# A nanobody against an Nlp family transcriptional regulator

An aspartate stands out on this site, offering a negative charge beside a patch of alanines and glycine. The target is an Nlp family transcriptional regulator from Magnetovibrionaceae, possibly a single domain of it, and the binder is a nanobody. All structures and outcomes here come from prediction, with no binding measured in the laboratory.

Target sequence: MAKQKDTHWWDVKAALGKKGISLSEVALRHGVSTAAIAKIKRVPNARLQSAIAEVLGAAPQDIWPSRYYVSSGRPVRPSTWLRKNNRTMRRAHVKKSEAA

Starting nanobody: QVQLQESGGGLVQAGGSLRLSCAASGTIRRISKMGWYRQAPGKERELVASILVVGITNYADSVKGRFTISRDNAKNTVYLQMNSLKPEDTAVYYCAVSVVDPRDYGTIEDYWGQGTQVTVSS

Folding the sequences together gives this model.
């Protein structure tokens, strides 16, 4: 299946704003802080992504394709997603830790 | 359940323009996204452009600035205006629609058109 890009966070916020709904209002409806919902920019959260998607009237898989498995539509675990998307991790620690 | 009717393909010289249309009909709960994909012989199918129900667009880097996606929600129709066409744009273009269950936005179904040939001669 063809690869698709995630919606840029600014576009998500603008779309919410066009509907007259702020991130703080979504946070209030779901019993979380505004900071918690804003973290979606950087860190997957399937529950809060679904909350935003419902307001926008679109599937969360269509808004954030990288955060869901293509075949099942199930969310990628945040730890797995972060590892894949922060793959510029330090490689040097492996060569320092070897006994050989 | 959802039928997609594509139109607008054909043969055009490099630098020319074409406009593709795709109308969705049948039993449609909620359209989440509409889009255009293309596949050249021997290549994988790739996204060309998509538009979410709220109007957010996404374009392949290779078509940015040349192609414009738009929709008419009243007609459940998506359009692709293709300008400054290049031979590299030659492919079968497919309309695709994502439909979501409003009771469970995690449940999504994709529907595909039959494809329309676009051929850009040099």
């Amino acid at each position: 299946m063809a690869k698709q890009k995630d919606t840029h966070w600014w576009d998500v916020k603008a779309a919410l704003g066009k509907k007259g709904i702020s991130l703080s209002e979504v946070a209030l409806r779901h019993g979380v802080s505004t900071a918690a919902i804003a973290k979606i920019k950087r860190v997957p959260n399937a529950r809060l992504q679904s909350a935003i998607a419902e307001v926008l009237g679109a599937a969360p898989q269509d808004i954030w394709p990288s955060r869901y498995y293509v075949s099942s539509g199930r969310p990628v675990r945040p730890s797995t997603w972060l590892r894949k998307n922060n793959r510029t991790m330090r490689r040097a620690h492996v060569k320092k830790s070897e006994a050989a | 359940q959802v039928q997609l009717q594509e139109s607008g393909g054909g043969l055009v010289q490099a630098g020319g323009s074409l406009r593709l249309s795709c109308a969705a009909s049948g039993t449609i709960r909620r359209i989440s996204k509409m889009g255009w994909y293309r596949q050249a012989p021997g290549k994988e199918r790739e996204l060309v452009a998509s538009i979410l129900v709220v109007g957010i667009t996404n374009y392949a880097d290779s078509v940015k600035g040349r192609f414009t996606i738009s929709r008419d929600n009243a007609k459940n129709t998506v359009y692709l205006q293709m300008n400054s066409l290049k031979p590299e744009d030659t492919a079968v273009y497919y309309c695709a629609v994502s439909v979501v269950d409003p009771r469970d936005y995690g449940t999504i179904e994709d529907y595909w058109g039959q494809g329309t040939q676009v051929t850009v001669s040099s």

Numbering is sequential along each chain, with no antibody scheme applied. The aspartate is target Asp62, which the starting nanobody meets with Ser32 and Lys33 of CDR1 and Leu52 of CDR2. CDR3 lies over the target's Gly57–Ala59 loop and its flanking helices, while framework and CDR2 residues hold the target's N-terminal stretch around Gln4. Every mutation is in the nanobody, and each design is built on the best so far, called the reference.

## 1. Positions 52, 53, 59 and 108

Putting aspartate in place of Leu52, alanine in place of Val53, glycine in place of Tyr59 and proline in place of Ile108 likely makes the nanobody a far looser binder. No reliable pose emerges. In the reference, Leu52 rests against target Asp62, so aspartate there may bring like charges together. Val53 and Ile108 cover target Ala58 and Ala59, while Tyr59 only grazes target Lys5. Blame cannot be assigned to any one mutation.

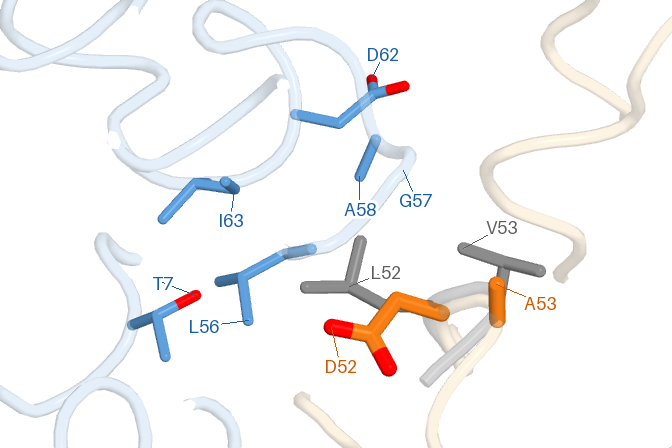
Alanine 53 and aspartate 52, overlaid on the earlier pose near target Ala58 and Asp62, with old side chains gray, new ones orange and target residues blue. Dashes in these pictures mark polar contacts in a single prediction; the text counts only contacts that most of the models share.

## 2. Positions 30, 33, 100 and 105

Introduced together, isoleucine in place of Arg30, proline in place of Lys33, alanine in place of Val100 and isoleucine in place of Tyr105 severely impair predicted binding. The complex becomes uncertain. Proline cannot reproduce Lys33's salt bridge to target Asp62 or its hydrogen bond to Gln4, which is one plausible cause. Alanine also offers target Ala59 less surface than Val100 does.

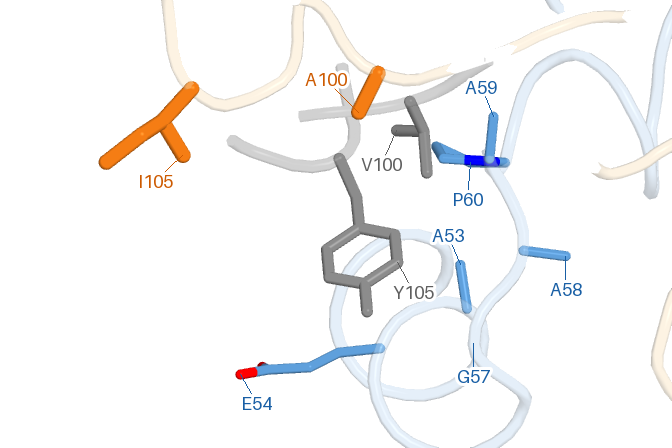
Isoleucine 105 and alanine 100, overlaid on the earlier pose by target Glu54, Ala58 and Ala59.

## 3. Positions 32 and 54

With glycine in place of Ser32 and isoleucine in place of Val54, predicted affinity falls steeply. No dependable pose remains. Ser32 hydrogen-bonds to target Asp62 and the Ala59 backbone, and glycine lacks its hydroxyl. Isoleucine may also crowd target Ala15 and Leu56, which Val54 touches.

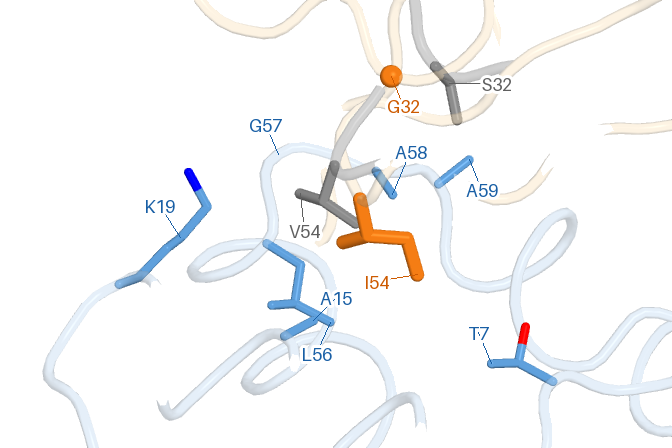
Isoleucine 54 and glycine 32 with target Ala15, Leu56, Ala58 and Ala59.

## 4. Positions 28, 33, 53 and 105

A design with threonine in place of Ile28, arginine in place of Lys33, asparagine in place of Val53 and valine in place of Tyr105 is predicted to bind more strongly than the reference. It becomes the new reference, with all four mutations carried forward.

Arg33 keeps the salt bridge to target Asp62 and lies against Gln4. Asn53 trades packing on target Ala58 for hydrogen bonds to the Leu56 and Gly57 backbone, a sensible use of an amide beside an exposed loop. Val105 keeps target Glu54 but shifts from Gly57 and Ala58 toward Ala53 and Pro60. Position 28 makes no lasting contact either way. The gain belongs to the set.

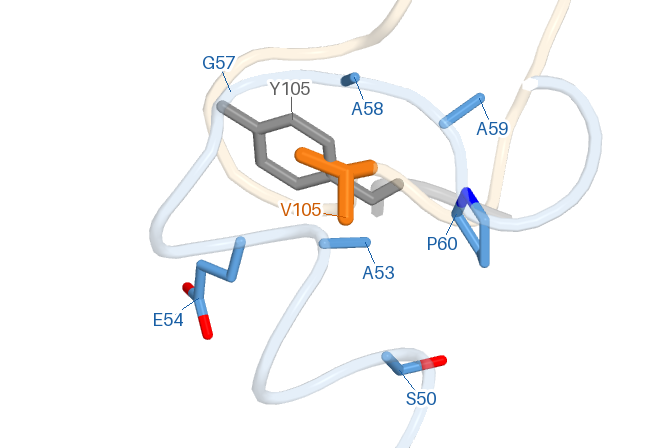
Valine in place of Tyr105, near target Ala53, Glu54 and Pro60.

## 5. Positions 52 and 58

With lysine in place of Leu52 and tryptophan in place of Asn58, the modelled interaction is badly undermined. The nanobody finds no convincing placement. Leu52 lies against target Ile63 as well as Asp62, so this spot may need nonpolar surface more than a complementary charge. Tryptophan also replaces a small amide that hydrogen-bonds to the target's Lys5 backbone.

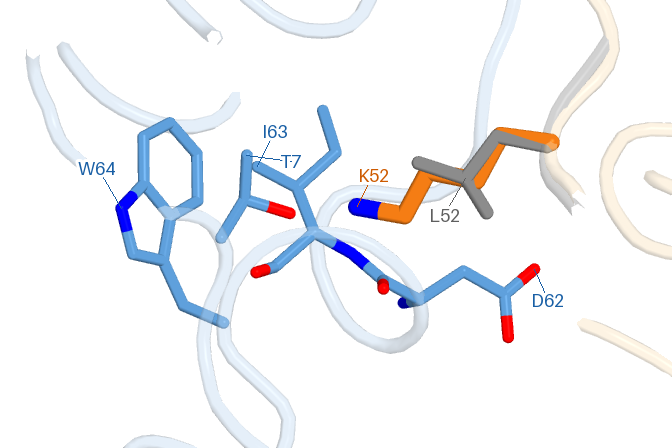
Lysine 52, overlaid on the earlier pose beside target Asp62 and Ile63.

## 6. Position 98

With glycine in place of Ser98, affinity probably sinks far below the reference. No trustworthy pose is found. Ser98, in CDR3, hydrogen-bonds to target Asp62, and this lone mutation removes its hydroxyl. Losing that bond is a likely cause, although added backbone flexibility could contribute.

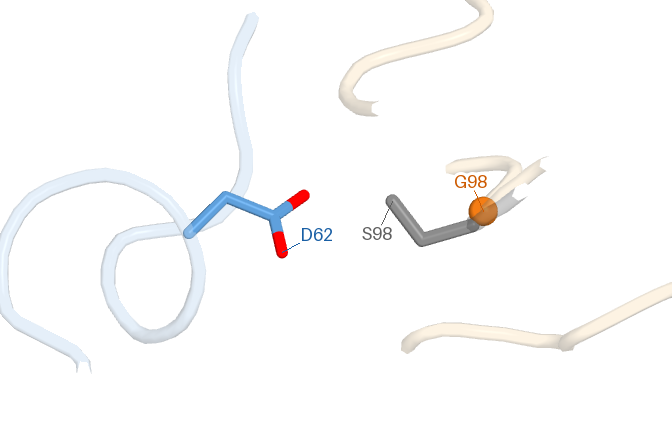
Glycine in place of Ser98, beside target Asp62.

## 7. Positions 50 and 106

Aspartate in place of nanobody Ser50, with phenylalanine in place of Gly106, likely loosens binding greatly. The pose is unresolved. That serine hydrogen-bonds to target Gln4, and Gly106 bonds through its backbone to target Gln61. A charge within the interface or a ring on this close-lying loop could each be disruptive.

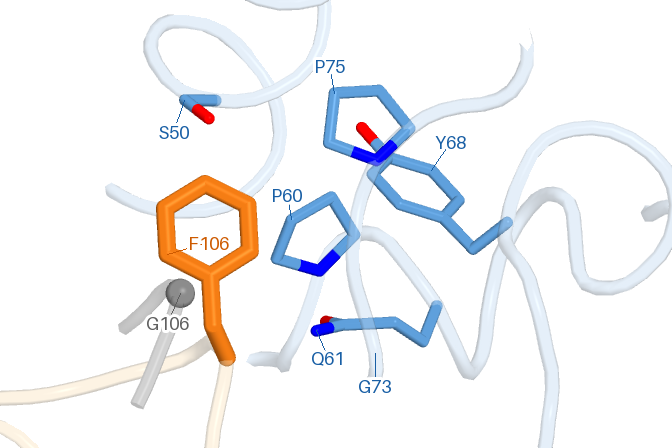
Phenylalanine 106 among target Ser50, Pro60, Gln61 and Tyr68.

## 8. Position 32

Introduced alone, asparagine in place of Ser32 sharply impairs predicted binding. Again there is no reliable complex. Ser32 fits against target Ala58 while bonding to Asp62 and the Ala59 backbone. Asparagine can form hydrogen bonds too, so the loss suggests that serine's size and geometry matter.

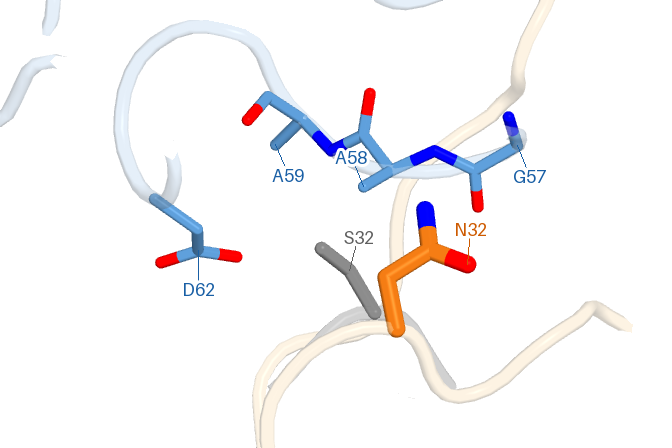
Asparagine 32, overlaid on the earlier pose near target Ala58, Ala59 and Asp62.

## 9. Position 106

With leucine in place of Gly106, predicted affinity slips. The backbone hydrogen bond to target Gln61 survives, but leucine adds no contact. Neighbouring Val105 loses target Ala53 and Glu54, and framework Arg45 loses target Met1. The bulky side chain may be nudging CDR3 off the helix.

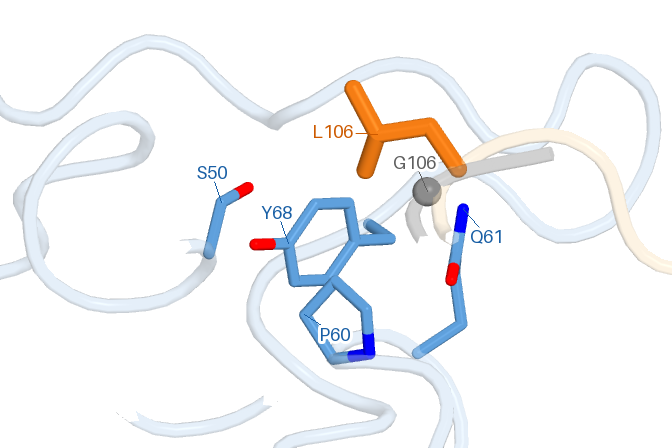
Leucine 106 by target Ser50, Pro60 and Gln61.

## 10. Positions 100 and 105

The design with leucine in place of Val100 and isoleucine in place of Val105 is predicted to be much weaker than the reference. Leu100 reaches target Ala58 as well as Ala59. Ile105, however, gives up the packing on target Ala53, Glu54 and Pro60 and makes a backbone hydrogen bond to Gln61 instead. Enlarging both residues appears to displace the loop.

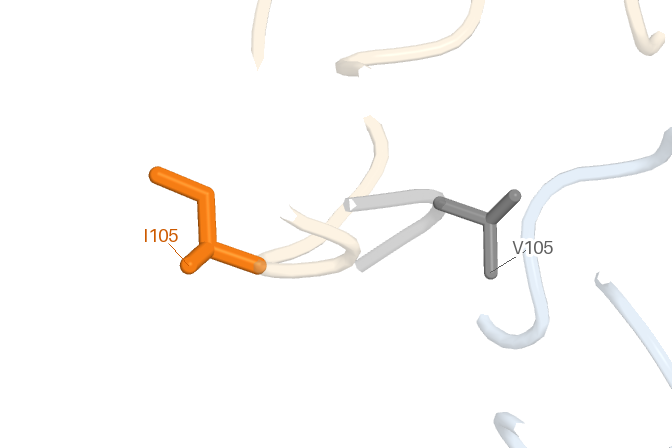
Isoleucine in place of Val105, with the old binder overlaid on the new pose and no target residue close enough to draw.

## 11. Positions 106 and 110

With asparagine in place of Gly106 and tyrosine in place of Asp110, the modelled interaction is reinforced. Both pass into the new reference. Asn106 keeps the backbone bond to target Gln61, touches Pro60 and hydrogen-bonds to the target's Ser50, which leucine's side chain cannot do. Tyr110 only brushes target Gln61 and Asp62, but removing a negative charge near Asp62 may help. Nanobody Asn58 also gains a bond to target Gln4. Either mutation could be responsible.

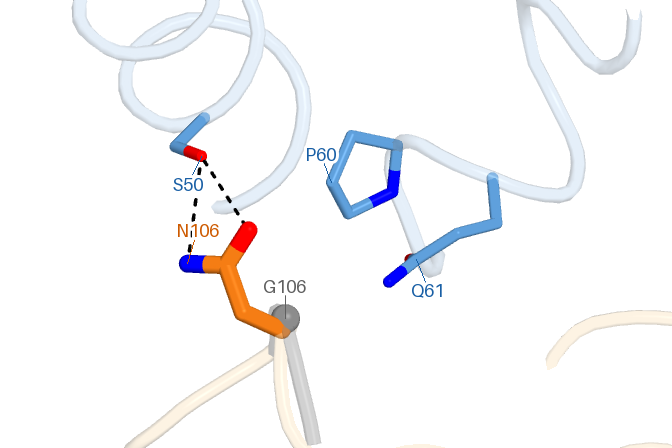
Asparagine 106 with target Ser50, Pro60 and Gln61.

## 12. Position 108

With proline in place of Ile108, affinity probably rises above the reference. The proline is retained. Both residues sit against target Ala59 and Gln61, so the contacts do not explain the gain; proline may stiffen CDR3 in its bound shape. The same mutation appears in design 1, a reminder that a poor combination can conceal a useful change.

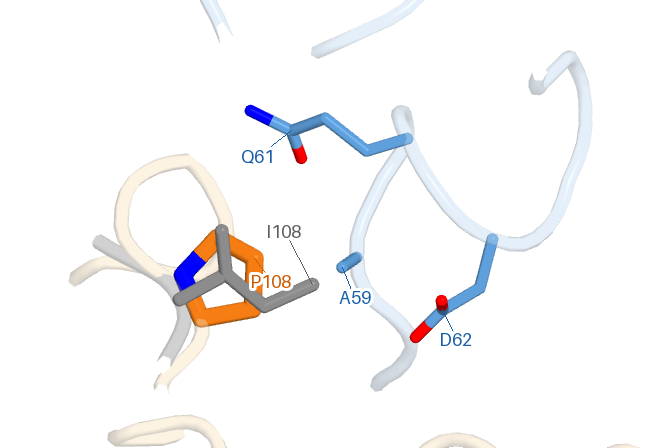
Proline 108 by target Ala59, Gln61 and Asp62.

## 13. Positions 58 and 98

Aspartate in place of Asn58, with tyrosine in place of Ser98, likely gives a much looser binder. No credible pose results. Aspartate might suit target Lys5, but it lacks the amide hydrogens that Asn58 can offer target Gln4. Tyrosine is probably too long to reproduce Ser98's bond to target Asp62.

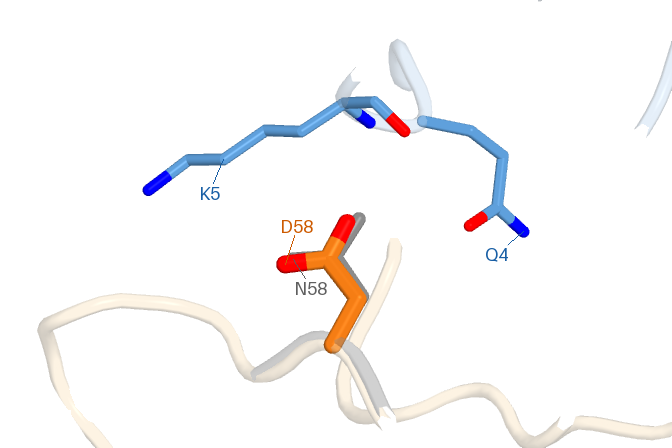
Aspartate 58, overlaid on the earlier pose beside target Gln4 and Lys5.

## 14. Positions 50 and 105

Introduced together, glycine in place of nanobody Ser50 and isoleucine in place of Val105 have little effect on predicted binding. The reference stands. Glycine loses the bond to target Gln4, while Ile105 keeps valine's contacts and adds target Gly57. Elsewhere, Arg33's salt bridge to target Asp62 is among the losses, but Tyr110 now bonds to that aspartate, and nanobody Tyr59 and Asp61 engage target Lys5. These changes may cancel out. Isoleucine evidently can fit at 105, which casts some suspicion on Leu100 in design 10.

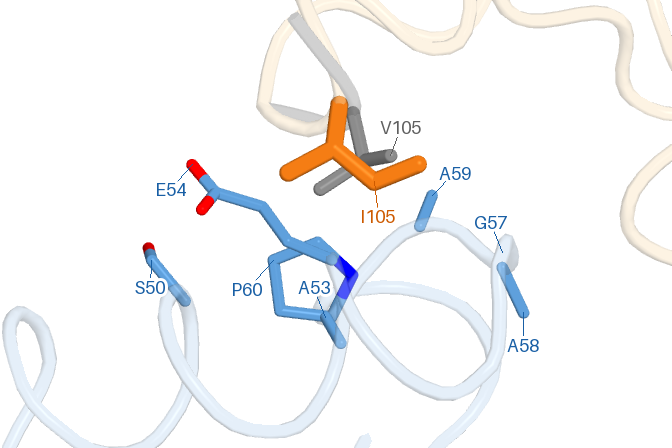
Isoleucine 105 over target Ala53, Glu54, Gly57, Ala58 and Pro60.

## 15. Positions 59 and 98

With threonine in place of Tyr59 and valine in place of Ser98, predicted affinity declines. Threonine gives up only a marginal touch on target Lys5. Val98 still meets target Asp62 but cannot hydrogen-bond to it. That seems the likelier cause, and it agrees with the glycine and tyrosine variants at 98.

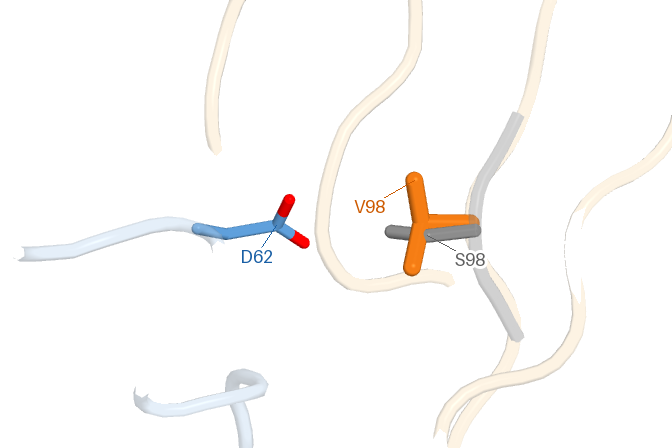
Valine in place of Ser98, against target Asp62.

## 16. Positions 102 and 103

The design with arginine in place of Pro102 and aspartate in place of Arg103 is predicted to be roughly equivalent to the reference. Neither position holds a steady contact before or after, which probably explains the tolerance. Val105 picks up target Gly57, but the mutations are not kept.

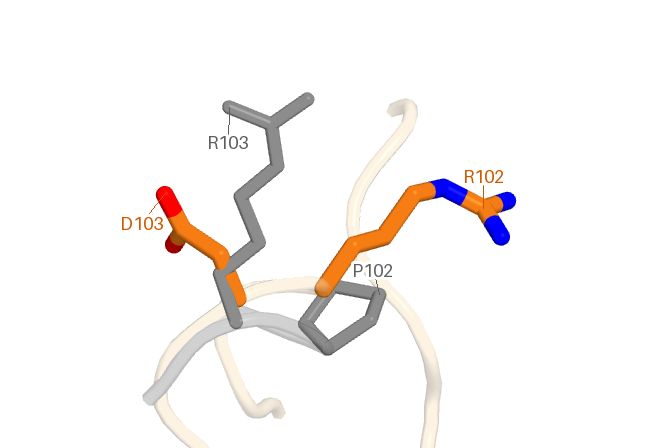
Arginine 102 and aspartate 103, with no target residue near enough to draw.

## 17. Position 105

With leucine in place of Val105, the modelled interaction is essentially undisturbed. Leucine keeps target Glu54 and Ala58, gains Gly57, and leaves Ala53 and Pro60. This shallow patch seems to accept several aliphatic shapes. Valine stays.

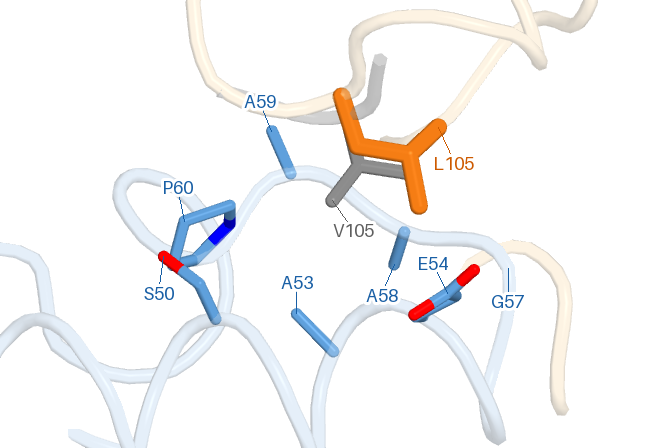
Leucine 105 near target Glu54, Gly57 and Ala58.

## 18. Position 106

With serine in place of Asn106, affinity probably stays level with the reference. The backbone bond to target Gln61 persists, while the bond to target Ser50 disappears. The latter therefore looks dispensable and may not explain the gain in design 11. Asparagine stays.

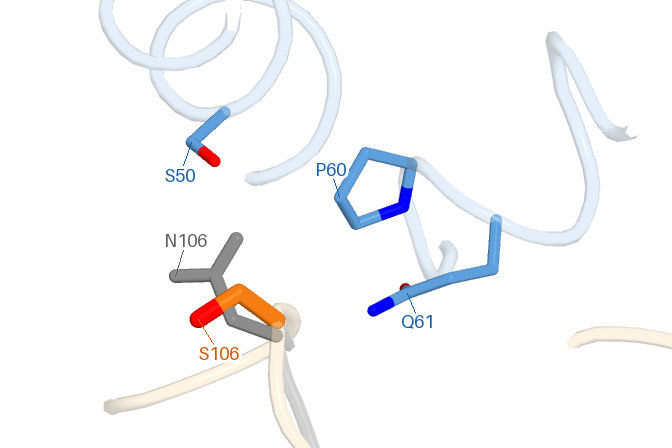
Serine 106 beside target Ser50, Pro60 and Gln61.

## 19. Positions 30, 106, 108 and 110

Phenylalanine in place of Arg30, tryptophan in place of Asn106, lysine in place of Pro108 and phenylalanine in place of Tyr110 likely make a far looser binder. No secure pose is found. Tryptophan repeats the bulk at 106 that fares poorly in designs 7 and 9, and lysine removes the favourable proline. Arg30's contact with target Gly57 is also at stake, so the cause remains open.

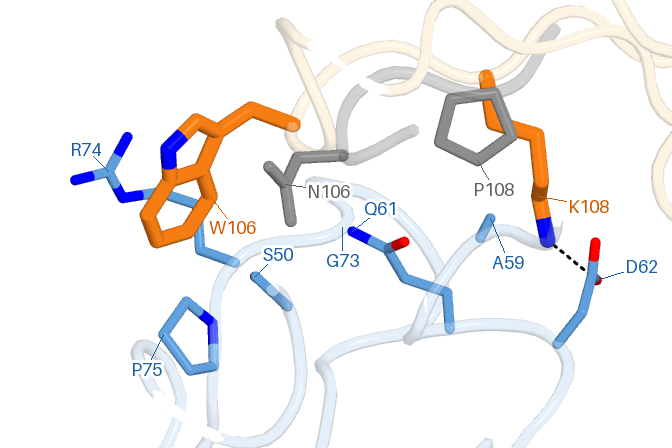
Tryptophan 106 and lysine 108 near target Ser50, Ala59 and Gln61.

## The resulting nanobody

Design 12 is the best overall, with a confidently modelled interface and predicted binding far better than the start. It carries Thr28, Arg33, Asn53, Val105, Asn106, Pro108 and Tyr110.

Final sequence: QVQLQESGGGLVQAGGSLRLSCAASGTTRRISRMGWYRQAPGKERELVASILNVGITNYADSVKGRFTISRDNAKNTVYLQMNSLKPEDTAVYYCAVSVVDPRDVNTPEYYWGQGTQVTVSS

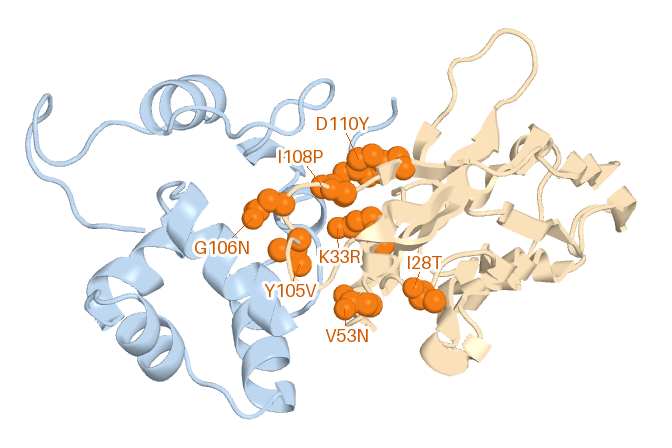
The whole final complex, with the target pale blue, the binder pale orange and side chains that differ from the start as orange spheres.

## What the target wants

The predictions favor surrounding target Asp62 with small hydroxyl side chains at nanobody positions 32 and 98, a basic residue at 33 and leucine at 52. The serines have the firmest support, since a single replacement of either is enough to lose the pose. Charged residues at 52 are best avoided, though they are tested only in combination.

Over the target's Ala53–Gln61 stretch, the predictions favor valine at 100, an aliphatic residue at 105 and proline at 108. The best design also uses Asn53 to bond to the loop's backbone. Position 106 suits a small polar residue, with its backbone bonded to target Gln61; large hydrophobic side chains there accompany weaker predicted binding every time.

At the target's N-terminus, the best model holds Gln4 with nanobody Arg33, Tyr37, Ser50 and Asn58. Designs with aspartate at 50 or 58, or tryptophan at 58, fare poorly, though never with that change alone. Positions 102 and 103 appear free to vary. Overall, the predictions favor compact side chains and well-placed hydrogen bonds over added bulk.